Shaping a minibinder to the surface of a LIM domain

A methionine, flanked by a leucine and a phenylalanine on a short strand, marks the site studied here on a LIM zinc-binding domain-containing protein from jawed vertebrates. Polar and acidic residues surround this hydrophobic stretch, and the binder is a helical protein of 89 residues. All structures and binding outcomes described here are computed predictions rather than measurements.

The target sequence is: MTGRHLCRPCHNREKAKGLGKYICQRCHLVIDEQPLMFRNDAYHPDHFSCTHCGKELTAEARELKGELYCLPCHDKMGVPICGACRRPIEGRVVNALGKQWHVEHFVCAKCEKPFLGHRHYEKKGLAYCETHYNQLFGDVCYNCGRVIEGDVVSALNKAWCVNCFSCSTCNGKLTLKNKFVEFDMKPVCKRCYEKFPLELKKRLKKLSELAARKAHPKSVGLNSA

The starting binder is: GAQLMVNIIKILAKQLEKKGQAIPFEQIRQIFKEMSIEELEQVSKELLEIANEAMKKYPPESEQDRLALFFLNKNNYLAKKALEAKKAQ

Computed backbone of the complex, before any changes:
Amino acid sequence: MTGRHLCRPCHNREKAKGLGKYICQRCHLVIDEQPLMFRNDAYHPDHFSCTHCGKELTAEARELKGELYCLPCHDKMGVPICGACRRPIEGRVVNALGKQWHVEHFVCAKCEKPFLGHRHYEKKGLAYCETHYNQLFGDVCYNCGRVIEGDVVSALNKAWCVNCFSCSTCNGKLTLKNKFVEFDMKPVCKRCYEKFPLELKKRLKKLSELAARKAHPKSVGLNSA
Amino acid sequence: GAQLMVNIIKILAKQLEKKGQAIPFEQIRQIFKEMSIEELEQVSKELLEIANEAMKKYPPESEQDRLALFFLNKNNYLAKKALEAKKAQ
Repeated sequence: MTGRHLCRPCHNREKAKGLGKYICQRCHLVIDEQPLMFRNDAYHPDHFSCTHCGKELTAEARELKGELYCLPCHDKMGVPICGACRRPIEGRVVNALGKQWHVEHFVCAKCEKPFLGHRHYEKKGLAYCETHYNQLFGDVCYNCGRVIEGDVVSALNKAWCVNCFSCSTCNGKLTLKNKFVEFDMKPVCKRCYEKFPLELKKRLKKLSELAARKAHPKSVGLNSA
Repeated sequence: GAQLMVNIIKILAKQLEKKGQAIPFEQIRQIFKEMSIEELEQVSKELLEIANEAMKKYPPESEQDRLALFFLNKNNYLAKKALEAKKAQ
């Protein structure tokens, strides 16, 4: 009883195959003259005009929902234009970097792999995958030299993995809640520090006070007689 | 003459770029307007032959070839319309 379900263009296409002729994509009738070919579709030459303004079209014409438009009229319709390929986006649109993108054309600035809907990271006007974002801008652990994933201990003007932040003398694990002193750019727990020679502790205390004074320079005019 | 115009159109078609260079259709239309019926018939015939050979290889292998084919087909149509206008006077 029923055969195939054919849309109107598909029905006309099957009919034209039997005649060896092209079908106009705009009017869906057979073309009995030399066609204009645009993006794998055929058109009567006098049908290749802007639907909105009637102006003759060039090969830069835009197609939207089966209708043709010149570039200015198409731009006024607010159809998103891909920031990579400069073509209209029909379907899913990625909004990033102040531009719009085809899902497949929004890629990491470092490796050029498409995100395909996965998370991206933005820095300095560029998009990066997690790997390259961390490589270029991530915190590097002072102890192990690796990019820190997860929580970061910020101490001694350096970044540390949580598990790498430990006393340099006893290897006891430290947190920012513990008391520690900087020695040789590394933390020393309070217990180990108290075992340091007295003269070394005095010197380290003076260096700490000098650093604090540098941060708050005042009182050359404050003569404490 | 006709052969010169066909050669010019072939050269222009080969020089088109993907970036959507300006198409000199109004200049070409004006030149066709100044040609004789015999010259336009020759242009139309030769452009049609060139375009038909390109259509046998459809789809084009590159965007450059796609633009060139569009340009050739459009110029054939412009020559046909100019010829019709001269014959209708």

At the outset, the binder's fourth helix lies across target L36, F48 and P45, its third helix meets target M37 and Q34, and its second approaches target E56. Each variant is made from, and compared with, the best design so far, called the baseline.

The first variant carries L48D, replacing a third-helix leucine that packs against target Q34. The mutation is predicted to strengthen binding and is carried forward. The aspartate has no steady target contact, and binder N73 loses its hydrogen bond to Q34, while binder F25 gains packing against target E56 and T58. The benefit may be indirect, arising from a small adjustment in how the helices sit.

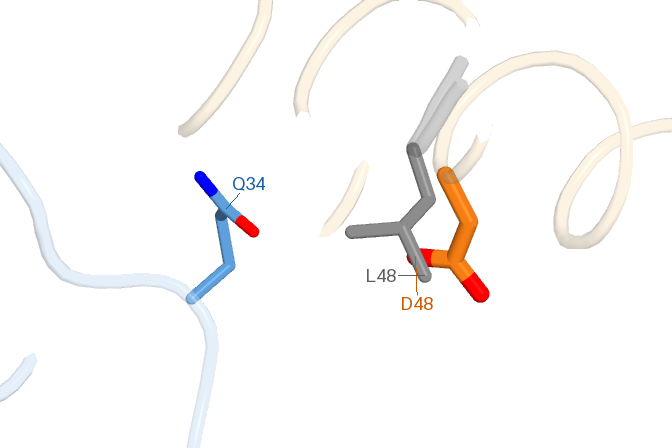
Binder L48D beside target Q34, with the old side chain in gray, the new one in orange and target residues in blue. These views use one predicted model apiece and draw its polar contacts as dashes; the text counts only contacts that most of the models share.

The next variant combines K18A, N73Q and N76L. Of the original residues, only N73 engages the target, touching Q34 and hydrogen bonding to the backbone of P35. Predicted affinity is higher, and all three mutations join the baseline. Q73 keeps the P35 bond, adds bonds to target Q34 and the M37 backbone, and packs against L36. L76 rests on Q34, while A18 makes no steady contact. The longer glutamine plausibly reaches the strand's backbone more easily, although its contribution cannot be separated from the others.

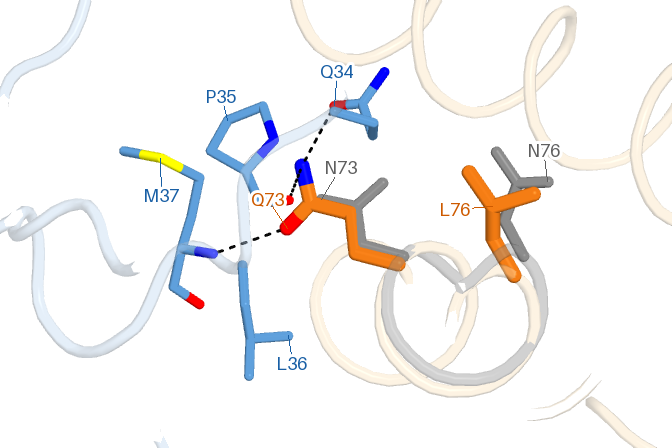
Binder N73Q and N76L with target Q34, P35, L36 and M37.

K74I replaces a fourth-helix lysine that forms a salt bridge with target E56. The modelled interaction gets weaker. Isoleucine packs against target L36 but cannot pair with the glutamate. The lost charge may matter, as may the poor fit of a β-branched side chain in a helix.

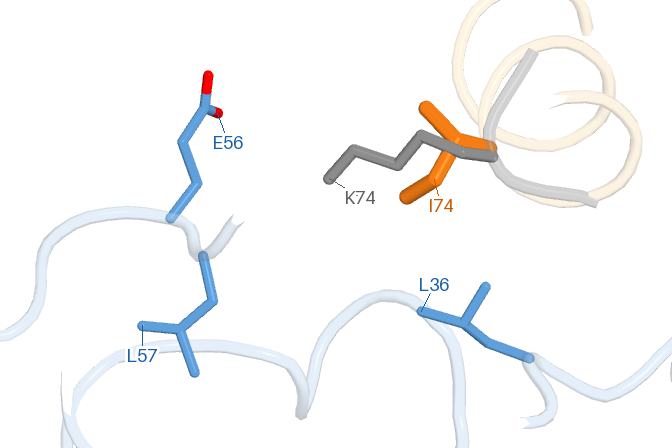
Binder K74I with target L36, E56 and L57.

On the same helix, F70S exchanges a phenylalanine that lies against target L36, F48, T58 and A59. This mutation is expected to reduce affinity sharply, and no reliable binding arrangement emerges. A small polar serine presumably leaves uncovered the hydrophobic patch that the ring fills.

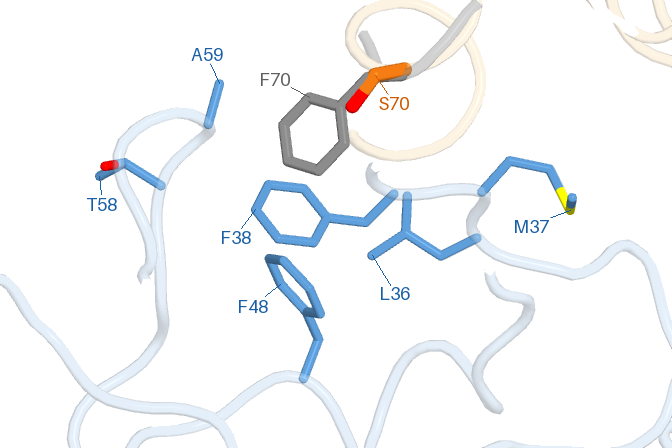
Binder F70S, overlaid on the baseline pose, with target L36, F38, F48, T58 and A59.

F25L and R29K both alter the second helix, where F25 touches target T58 and R29 forms a salt bridge with target E56. Together they are expected to enhance affinity, and both are retained. L25 packs against E56, and K29 preserves the salt bridge. Binder F70 now also reaches target F38, and binder K74 gains contact with L36 and a hydrogen bond to the L57 backbone, though hydrogen bonds to Q34 are lost. The smaller side chains may let the fourth helix settle more closely.

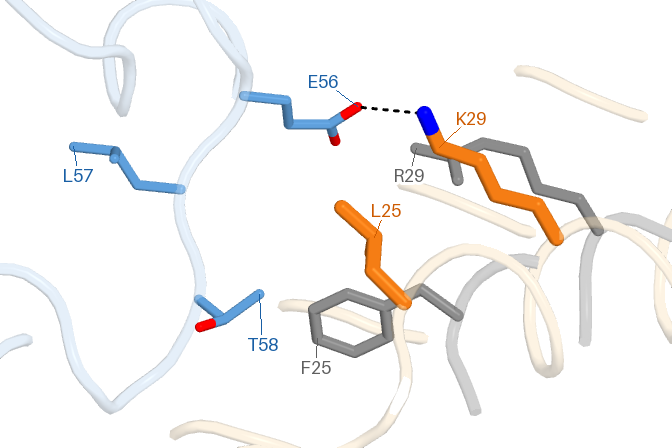
Binder F25L and R29K with target E56, L57 and T58.

Q30E changes a neighbouring glutamine with no steady target contact. It is predicted to be harmless but brings no gain, so the baseline stands. The glutamate also stays clear of the target, which probably explains why its charge matters little.

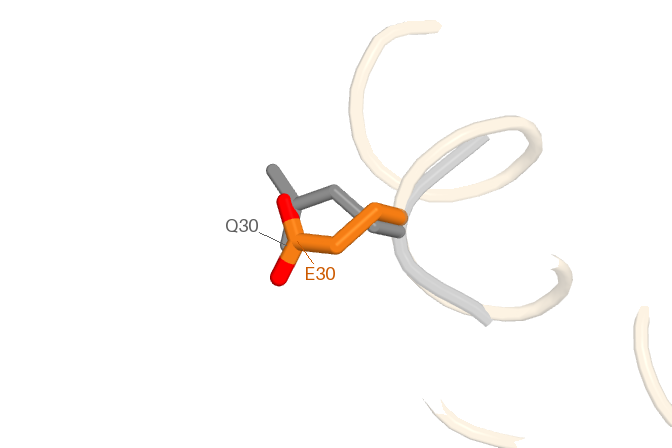
Binder Q30E, with no target residue near enough to be shown.

Another variant pairs N52D, at a third-helix residue that grazes target Q34, with P60A, at a loop proline outside the interface. The pair is predicted to weaken binding. Neither new residue gains a contact, and binder L25 loses its packing on target E56. The contacts offer little explanation, though removing the proline might loosen the loop.

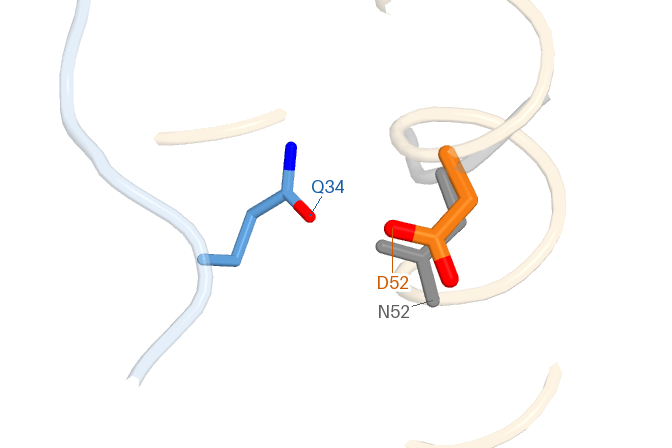
Binder N52D beside target Q34.

N52L changes the same lightly engaged asparagine, this time alongside Y58H. Binder Y58 is a loop residue that packs on target M37 and hydrogen bonds to the R39 backbone. Predicted affinity is lower. L52 still only brushes Q34, H58 holds neither of the tyrosine's contacts, and binder L25, F70 and K74 each lose some packing. Histidine may be too short to serve here, but the two mutations are not tested apart.

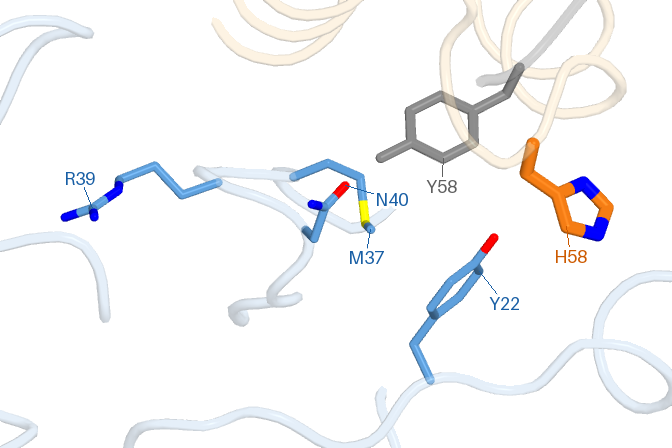
Binder Y58H with target Y22, M37, R39 and N40.

Q73F, L76E and L78M all fall on the fourth helix. Binder Q73 bonds to the backbone of target P35 and M37, L76 packs on Q34, and L78 lies just within reach of E56. The modelled interaction gets much weaker, leaving no dependable pose. Phenylalanine cannot supply the glutamine's hydrogen bonds, a plausible cause, although the other two mutations may contribute.

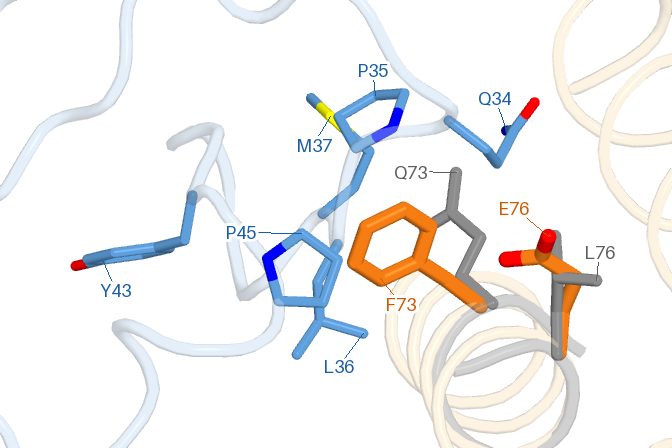
Binder Q73F and L76E, overlaid on the baseline pose, with target Q34, P35, L36 and M37.

E84K reverses a charge late in the fourth helix, at a residue with no steady target contact. Predicted affinity is essentially unchanged, and the mutation is not kept. The lysine also makes no lasting contact, suggesting that this position lies too far away to matter much.

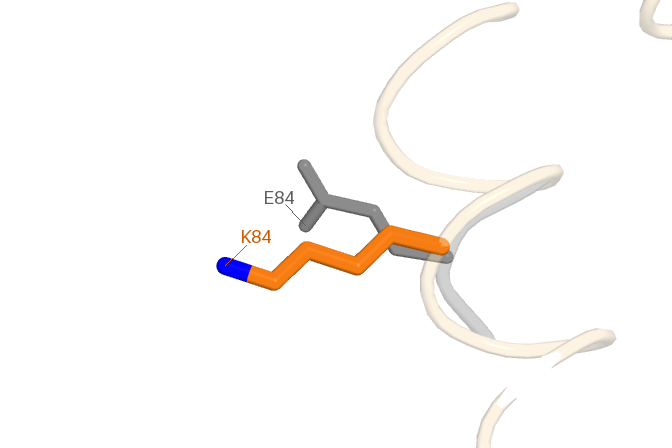
Binder E84K, with no target residue within drawing distance.

K29R restores arginine in place of the lysine paired with target E56, and is accompanied by Q64K at a fourth-helix position off the interface. The combination is predicted to be harmful to binding. R29 keeps the salt bridge and K64 makes no steady contact, but packing is lost between binder L25 and target E56, and between binder K74 and target L36. The bulkier arginine may disturb the local fit, though an effect of K64 cannot be excluded.

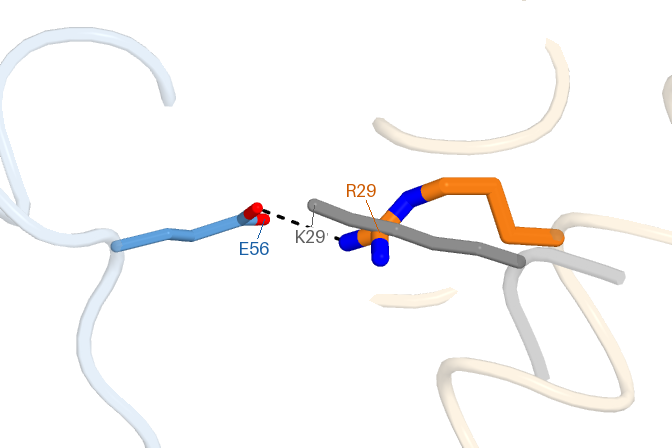
Binder K29R beside target E56.

Y77R replaces a fourth-helix tyrosine that lies against target P45 and D46. It is predicted to weaken binding greatly. The arginine still touches P45 and even forms a salt bridge with D46, yet the binder shifts, and its L25, F70 and K74 each lose a packing contact. The flat ring appears to position the helix in a way that a flexible, charged chain does not.

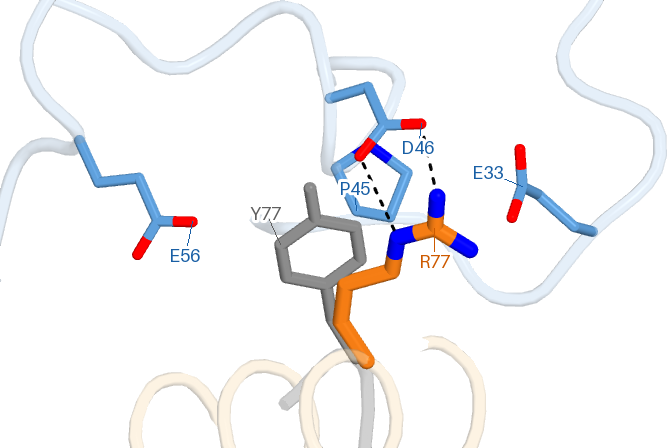
Binder Y77R with target E33, P45, D46 and E56.

A22V, R66I and Q73R alter three hydrogen-bonding residues. The backbone of binder A22 bonds to target E60, R66 to target N40 and the R39 backbone, and Q73 to the P35 and M37 backbone. Predicted affinity is far lower, and the binder finds no convincing placement. Isoleucine cannot make the arginine's side-chain bonds, and arginine may fit poorly in the glutamine's space, but no single mutation can be blamed.

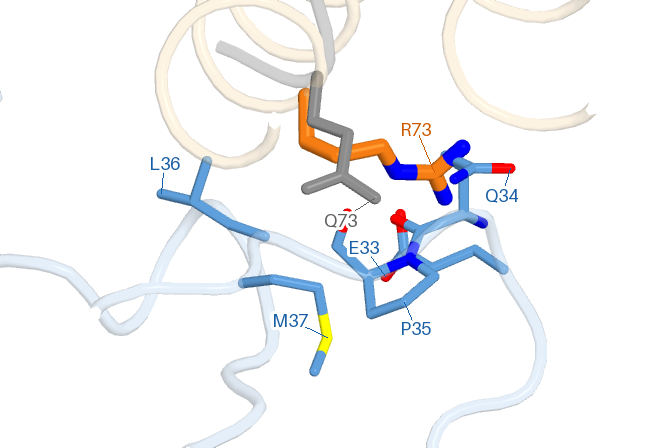
Binder Q73R, overlaid on the baseline pose, with target Q34, P35, L36 and M37.

K74L acts on a lysine that now packs against target L36 and E56, forms a salt bridge with E56 and bonds to the L57 backbone. The modelled interaction stays about as strong, and the baseline is unchanged. Leucine only skims L36, so the lysine's polar contacts seem dispensable in this design. The earlier penalty for isoleucine may therefore reflect its branching more than the lost charge, although that comparison uses a different baseline.

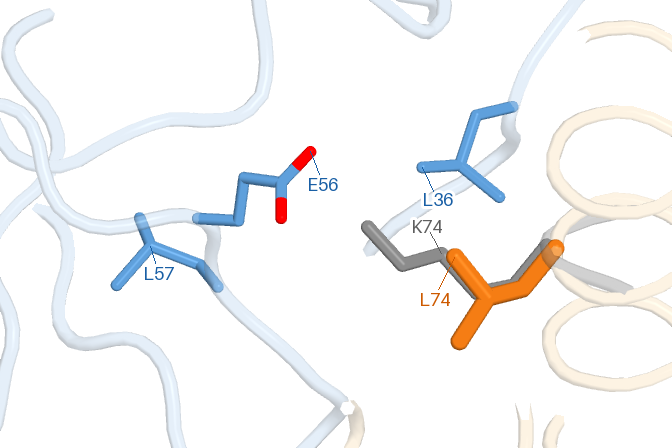
Binder K74L with target L36, E56 and L57.

Y58R, K74E and L78Y together replace the tyrosine on target M37 and R39, the lysine paired with target E56, and the leucine that grazes E56. They are expected to reduce affinity severely, and no pose is predicted with confidence. E74 would face a like charge at E56, and R58 gives up the ring that covers M37. Either could contribute, as could the added bulk of Y78.

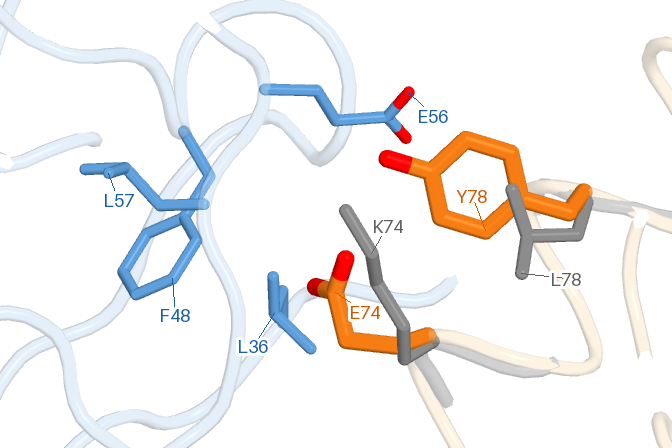
Binder K74E and L78Y, overlaid on the baseline pose, with target L36, F48, E56 and L57.

The best design overall carries K18A, F25L, R29K, L48D, N73Q and N76L. Its predicted affinity is much higher than that of the starting binder, and its interface is modelled with confidence.

Its sequence is: GAQLMVNIIKILAKQLEAKGQAIPLEQIKQIFKEMSIEELEQVSKELDEIANEAMKKYPPESEQDRLALFFLQKNLYLAKKALEAKKAQ

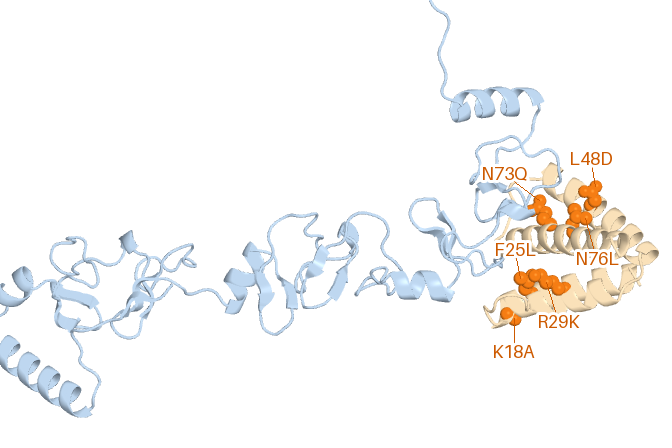
The final complex, with the target in pale blue, the binder in pale orange and side chains that differ from the start as orange spheres.

For this target, the predictions favor an interface carried by the binder's fourth helix. The clearest preferences are for aromatic rings at binder position 70, over target L36, F38 and F48, and at position 77, against target P45 and D46. Evidence from combined mutations also supports Q73 along the P35 and M37 backbone, L76 on Q34, Y58 on M37, and R66 beside R39 and N40. Near target E56, they favor binder L25 with K29, and either lysine or leucine at position 74. Binder position 48 does better with aspartate than leucine, while positions 30 and 84 tolerate the charge changes tried. The predictions argue against a small polar residue at 70, isoleucine and probably an acid at 74, and trading the ring at 77 for a salt bridge.